The target was lactoylglutathione lyase from Gammaproteobacteria.

Target sequence: MSITKIHHINFLVKDLDQGIEQYKKLLGTRDFIVDALPGRGVKTARTRVGESWLVLIQPVDMSGIPGQHLEQHGEGFFLISYGVDDLATAAEQVIANGSEMTSAESRKGLENWQVWDITMEDTFGAQIQLCEERD

Starting minibinder sequence: SNYSPEMKEYLKSPEAKFIKYILQQQEYKLRRELKKVDKNNEKEIARLESQIEQVKSVLSIFY

A model of the two together, with the target as the first chain:
Amino acid sequence: MSITKIHHINFLVKDLDQGIEQYKKLLGTRDFIVDALPGRGVKTARTRVGESWLVLIQPVDMSGIPGQHLEQHGEGFFLISYGVDDLATAAEQVIANGSEMTSAESRKGLENWQVWDITMEDTFGAQIQLCEERD
Amino acid sequence: SNYSPEMKEYLKSPEAKFIKYILQQQEYKLRRELKKVDKNNEKEIARLESQIEQVKSVLSIFY
């Protein structure tokens, strides 16, 4: 297992502009990179924290997983993604440790991020993800 | 808690401590909201308790 860091942590917000303003008050003035991703049913804003990213997500397609989570749990913590050197190897270790991935294959995230989610059966609904940056 | 040496070192970093702080603030906010909820509103209580448990689960990586 080659988990080396928290790659990113995601929070759901009902309104992205208000979320950015609230997080700026908490964190101090910061630049956020905003992406409207209608094909993924979300708007996002991310800021760098050292080698990690803090990501705010406004679901706009309420039928997807982020939208369902917002409906069920409200604003706040959504998922944490651990940085790994080799996604396939890390997923094999998760399976060897008695857990499962949520899908047969990994998927593209933001930018050059390749992500793969771990099943939530043992995490009280907390979403845990693995992330490899690919060039 | 069987983290790699790299992850153990990362958890001591300022960015990891900052992420811990953010999660602690989320837990604090949720607990304050739970105290305000009408005790007969079982759906809202369950929702808040579930979110608190999720945040606590993630916070455990820092202990």

All structures and binding outcomes described here were computed, and none was tested in an experiment.

## Variant 1: M7L and E15R

Binder M7, in helix 1, rested against target I3, K5 and Y82, while E15, in helix 2, touched target V49 and G50 near the acidic E51. With M7L and E15R, predicted binding was weaker. No reliable pose emerged, so neither substitution could be singled out, although arginine might have seemed a natural partner for E51.

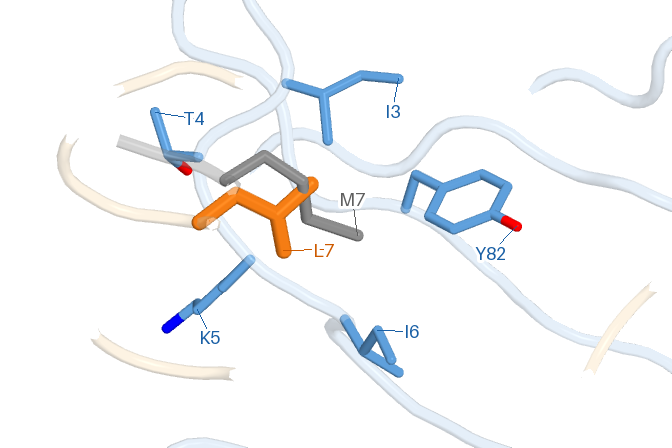
M7L beside target I3, K5 and Y82, with the old side chain in gray, the new one in orange and target residues in blue. Here and below, any dashes link polar atoms that lie close in one sampled model; a bond that most other predictions lack is treated as absent in the text.

## Variant 2: E15K and F18Y

E15K, again on the starting design, came with F18Y, which added a hydroxyl to a ring lying against target L27 and V49. The modelled interaction got weaker, and the binder's placement was uncertain. Both variants so far had put a positive charge at position 15, a possible common cause, though neither tested it alone.

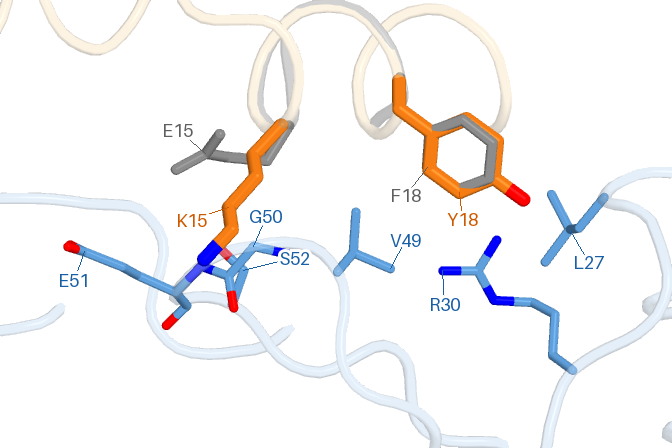
F18Y and E15K, overlaid on the earlier pose, near target L27, V49 and E51.

## Variant 3: E15D

E15D kept the negative charge beside target V49, G50 and E51 but shortened the side chain. Predicted binding was much stronger, and this variant became the incumbent. D15 touched only G50, while farther along helix 2, I22 gained target L54 and Q25 gained target L26. The shorter side chain may have let the helix settle against that hydrophobic surface.

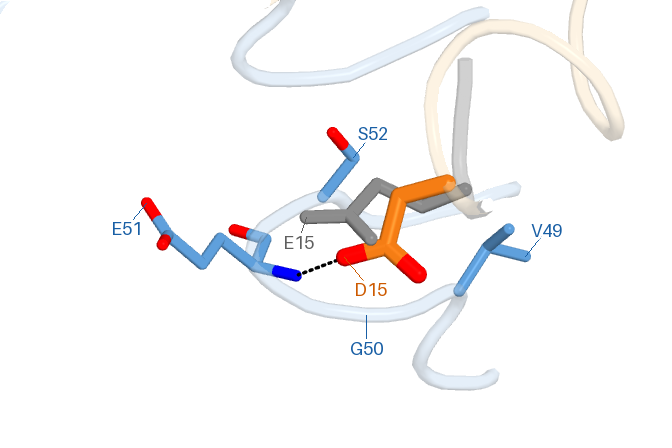
E15D beside target V49, G50 and E51.

## Variant 4: D15N and Q26R

D15N removed the charge next to target G50, and Q26R replaced a helix 2 glutamine that touched target F11 and hydrogen-bonded to Y23. The pair was predicted to be very harmful. With no dependable pose, the cause remained open: position 15 may have needed its acid, or arginine may have fitted poorly beside the aromatic rings.

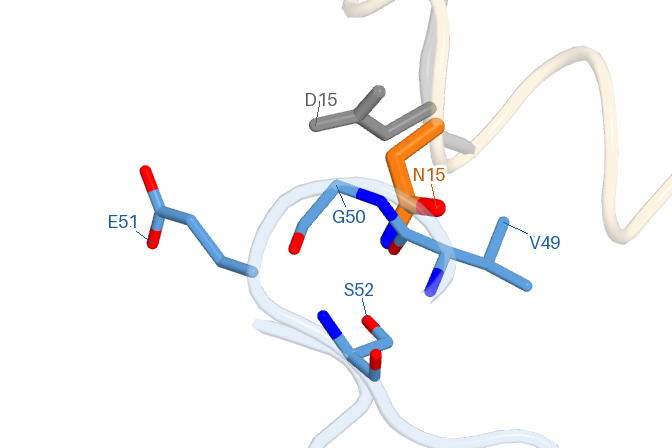
D15N, overlaid on the earlier pose, near target G50 and E51.

## Variant 5: S1D

S1D changed the binder's first residue, which had no consistent contact with the target. The modelled interaction got weaker, so serine stayed. D1 only grazed target M1, too little to explain the loss.

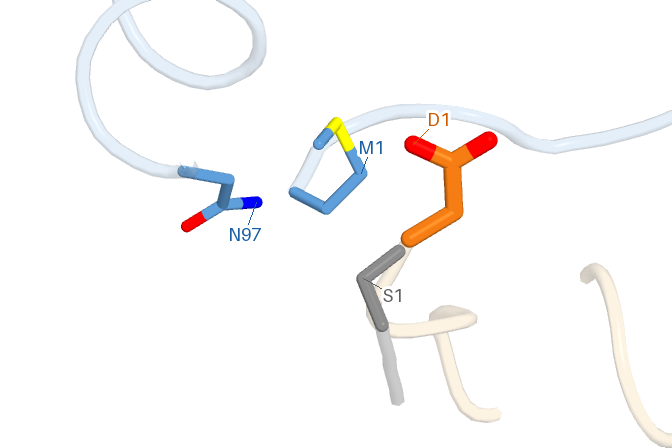
S1D with target M1 and N97.

## Variant 6: R47K and Q54I

R47K and Q54I both lay in helix 3. R47 had touched target Q72 and H73, bonding to the H73 backbone, and Q54 had lain along target F124, G125 and A126, bonding to the F124 backbone. Predicted binding was stronger, and both substitutions joined D15 in the incumbent.

K47 hydrogen-bonded to the target E71 backbone and still touched H73, while I54 nestled among target H73, F77 and F124. Binder Q51 gained contacts with target G74 and E75. Isoleucine plausibly suited the cluster of rings, though its contribution was not isolated. D15 now sat near target E51, so that like-charge pairing was apparently tolerable.

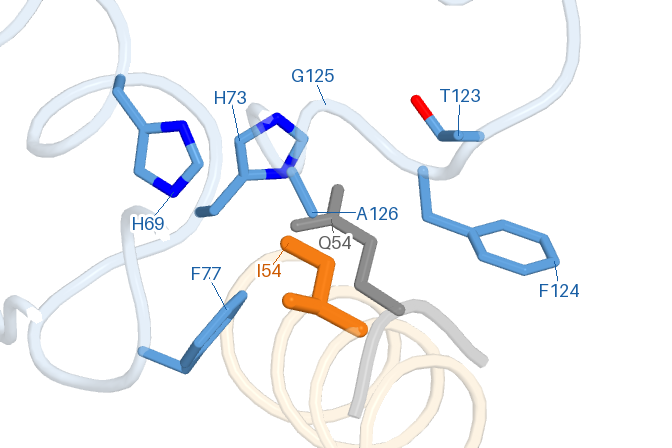
Q54I among target H73, F77 and F124.

## Variant 7: Q51H

Binder Q51, in helix 3, hydrogen-bonded to the backbone of target G74 and F77 and lay against E75 and G76. Q51H made the modelled interaction much weaker. Histidine kept the F77 bond but otherwise turned to H73. Binder Q26 lost its bond to target Y23, and binder L23 lost target F11, suggesting that in this design the ring disturbed the neighbouring helix.

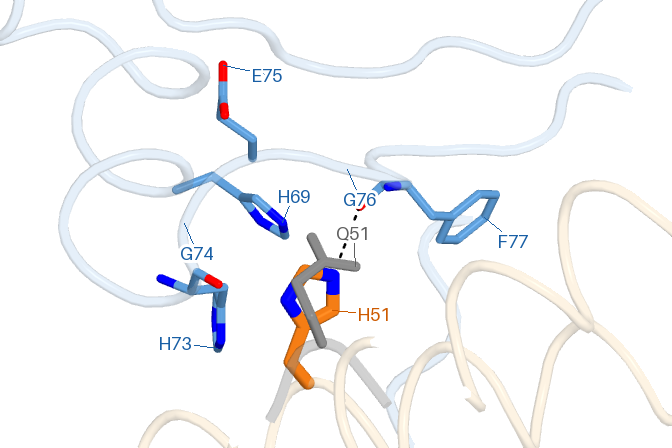
Q51H beside target H73, G74 and F77.

## Variant 8: Q51K

Q51K put a lysine in place of the same backbone-binding glutamine. Predicted binding was much weaker, with no trustworthy pose. An amide can both donate and accept hydrogen bonds, whereas lysine only donates and carries a charge, probably a poor match for this stretch of target backbone.

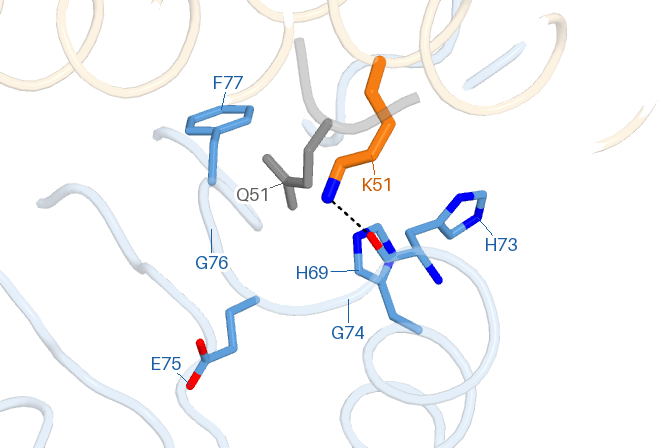
Q51K near target G74, E75, G76 and F77.

## Variant 9: Y3S and D15W

Y3S removed a tyrosine in the binder's opening loop that hydrogen-bonded to target Y82. D15W replaced the aspartate, which touched target G50 and bonded to the E51 backbone. Together they were predicted to be very harmful.

S3 made no lasting contact, and W15 lay on V49 and G50 without the backbone bond. Binder I19 gained target I9, but F18, I22 and Q25 lost target V49, L54 and L26, respectively. The bulky tryptophan may have unseated helix 2, although losing the ring at position 3 could also have mattered.

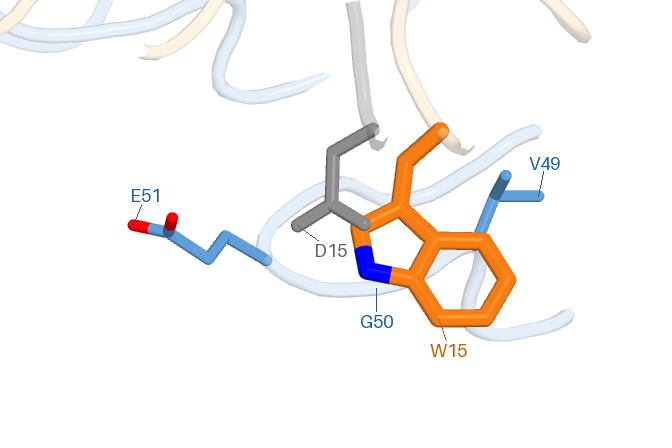
D15W beside target V49, G50 and E51.

## Variant 10: Q26N and K47E

Q26N shortened the amide that touched target F11 and bonded to Y23, and K47E reversed the charge beside target E71 and H73. The modelled interaction got much weaker, and the binder could not be placed reliably. Repulsion between E47 and target E71 was a plausible cause, but this pair alone could not establish it.

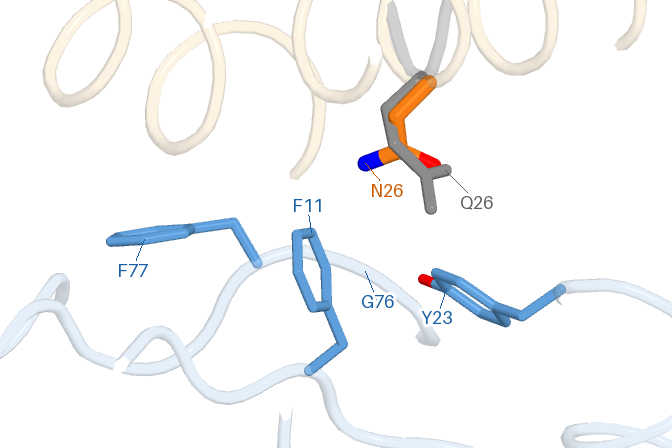
Q26N, overlaid on the earlier pose, near target F11 and Y23.

## Variant 11: Y3F and M7F

Y3F removed the hydroxyl from the tyrosine bonded to target Y82, and M7F put a ring where methionine touched target I3, K5 and Y82. Predicted binding was stronger, and both were carried into the new incumbent.

F3 rested on I3 and Y82, while F7 kept methionine's partners and added target T4. Binder Y10 moved its hydrogen bond from target S52 to the I6 backbone, and binder Q51 lost its bond to target G74. The phenylalanines probably covered the nonpolar surface around I3 and Y82 better, though neither could be credited separately.

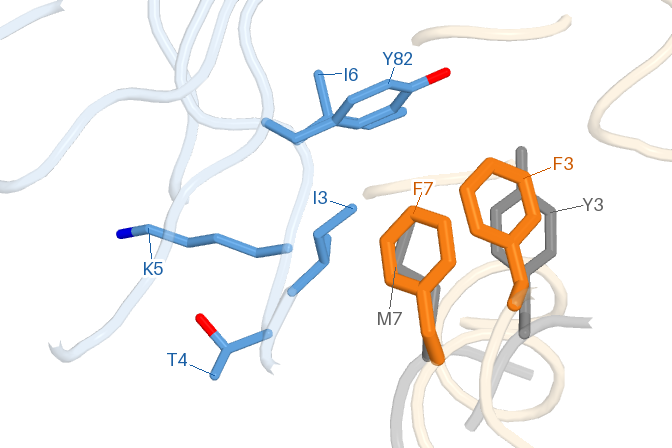
M7F and Y3F beside target I3, T4, K5 and Y82.

## Variant 12: Q26N

Q26N returned on its own, at the glutamine facing target F11 and Y23. It was predicted to be harmless but offered no gain, so Q26 stayed. Asparagine kept both the F11 contact and the Y23 hydrogen bond. This pointed to K47E as the likelier problem in variant 10, although the incumbent had since changed.

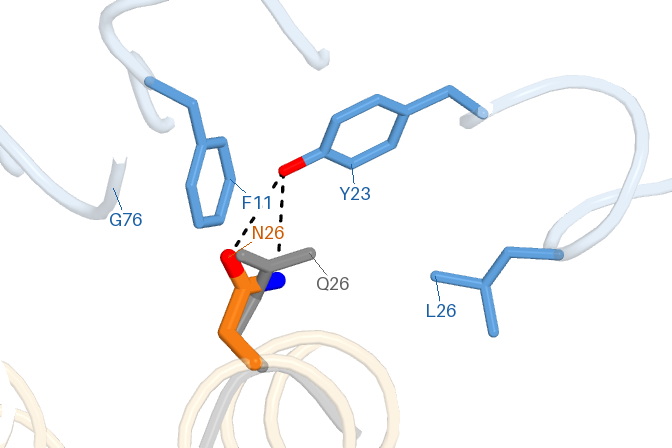
Q26N beside target F11 and Y23.

## Variant 13: S4P and E53L

S4P altered a loop serine that only brushed target M1, and E53L a helix 3 glutamate lying against target F124. Predicted binding was essentially unchanged, and neither was kept. P4 touched target S2, and L53 still met F124, suggesting that this contact did not depend on a charge.

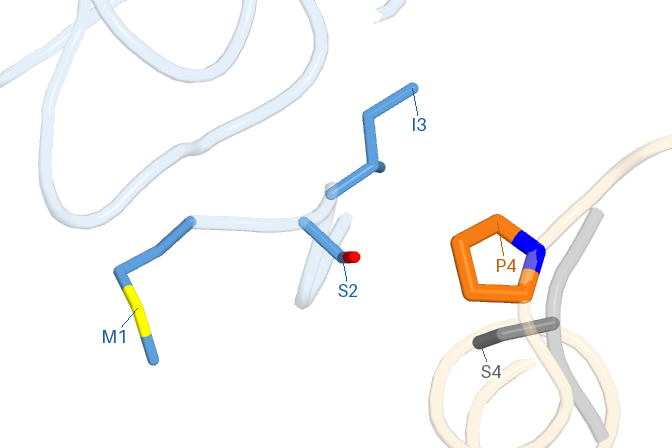
S4P near target M1, S2 and I3.

## Variant 14: F18Q and Q51H

F18Q replaced the ring against target L27 and V49. Q51H revisited the glutamine, which now touched target H73, E75 and G76 and bonded to the F77 backbone. The modelled interaction stayed about as strong, leaving the incumbent in place.

Q18 retained only V49, and H51 bonded to the H73 and F77 backbones. Unlike in variant 7, binder Q26 kept its bond to target Y23 and added one to the F77 backbone. The cost of histidine therefore seemed to depend on the surrounding sequence.

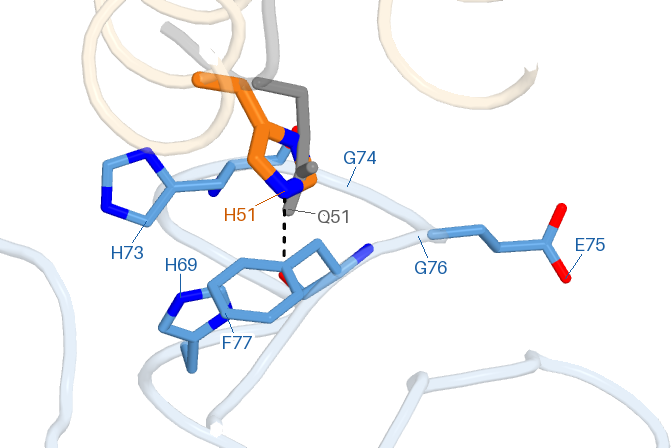
Q51H beside target H73, G76 and F77.

## Variant 15: Y10W and Q51H

Q51H was next paired with Y10W, at a helix 1 tyrosine that lay on target K5 and I6 and bonded to the I6 backbone. The combination was predicted to be harmless, without enough benefit to be adopted. W10 still covered K5 and I6 but bonded to target E51 instead. H51 and Q26 made the same backbone bonds as in variant 14, hinting that the shared background had made room for histidine.

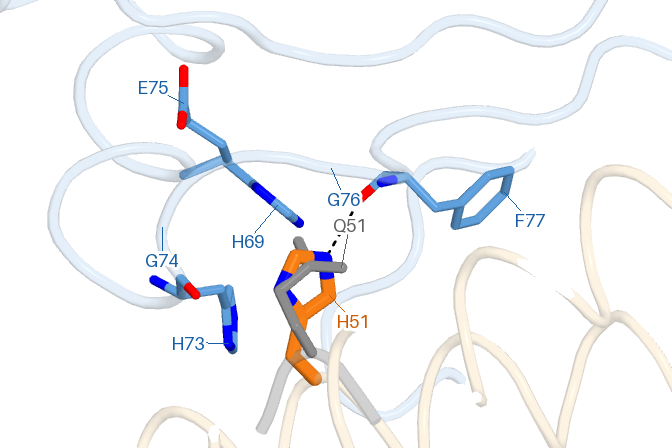
Q51H with target H73, G76 and F77.

## Variant 16: K47Y and I61N

K47Y replaced the lysine that bonded to the target E71 backbone and touched H73 and G74. I61N, late in helix 3, changed a residue in light contact with target I6, I80 and Y82. Predicted binding was much weaker.

The binder shifted, with Y47 bonding to target H69 and N61 to Y82. Its opening loop gained backbone bonds to target I3, but Y10 lost its bond to target I6, and I22 lost target L27. The new hydrogen bonds apparently did not repay the displacement, which either substitution could have caused.

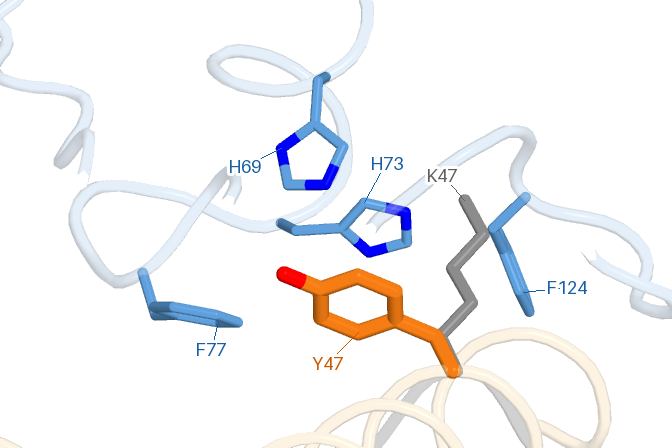
K47Y near target H69 and H73, with the old binder overlaid on the new pose.

## Variant 17: Y10F and Q26Y

Y10F stripped the hydroxyl from the tyrosine bonded to the target I6 backbone, and Q26Y enlarged the residue facing target F11 and Y23. This pair was predicted to be very harmful.

F10 still touched target K5 and I6, and Y26 reached target G76 and F77, bonding to the latter's backbone. However, the bonds to I6 and Y23 were gone, as was that from binder K47 to target E71. The missing hydroxyl, crowding at position 26, or both may have been responsible.

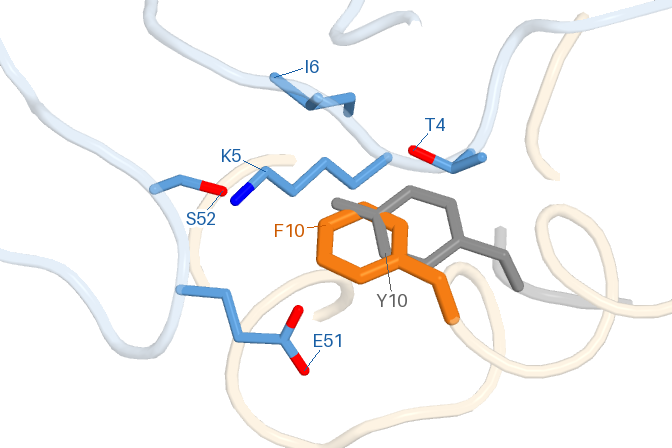
Y10F beside target K5, I6 and S52.

## Variant 18: Y21F

Y21F removed the hydroxyl from a helix 2 tyrosine resting on target L26. Predicted binding held steady, and the incumbent was retained. F21 made the same contact, so the ring was probably sufficient.

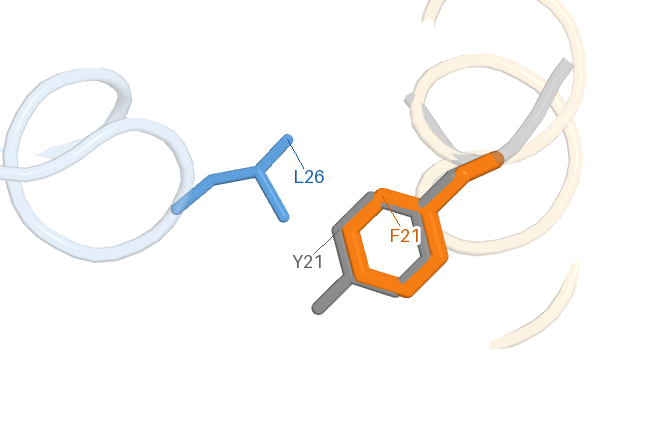
Y21F beside target L26.

## The resulting design

The best design overall was variant 11, carrying Y3F, M7F, E15D, R47K and Q54I. Its interface was modelled with confidence, and its predicted binding was much stronger than that of the starting design.

Final sequence: SNFSPEFKEYLKSPDAKFIKYILQQQEYKLRRELKKVDKNNEKEIAKLESQIEIVKSVLSIFY

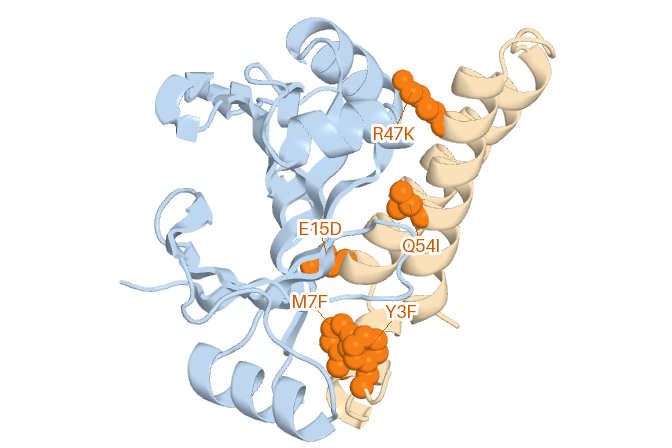
The final complex, with the target in pale blue, the binder in pale orange and the side chains changed from the start as orange spheres.

## What the predictions favored

The predictions favored hydrophobic side chains along much of the binder. F3 and F7 covered target I3 and Y82. In helix 2, I19, I22 and L23 met the surface formed by target I6, I9, F11, L26, L27, L54 and F77. In helix 3, I54 sat among target H73, F77 and F124, with V58 also on F77.

Polar residues completed the interface. Aspartate at binder position 15 gave the only gain traced to a single substitution. The models also favored a ring able to donate a hydrogen bond at 10, an amide at 26 facing target Y23, lysine at 47 near target E71, and glutamine at 51 against the target F77 backbone, where histidine passed only in some backgrounds. Positions 4, 18, 21 and 53 tolerated some change.

The clearest things to avoid were lysine at 51 and, less severely, aspartate at 1. Other warnings came only from paired substitutions: a basic, neutral or bulky residue at 15, arginine or tyrosine at 26, glutamate or tyrosine at 47, and Y3S, M7L, Y10F, F18Y and I61N.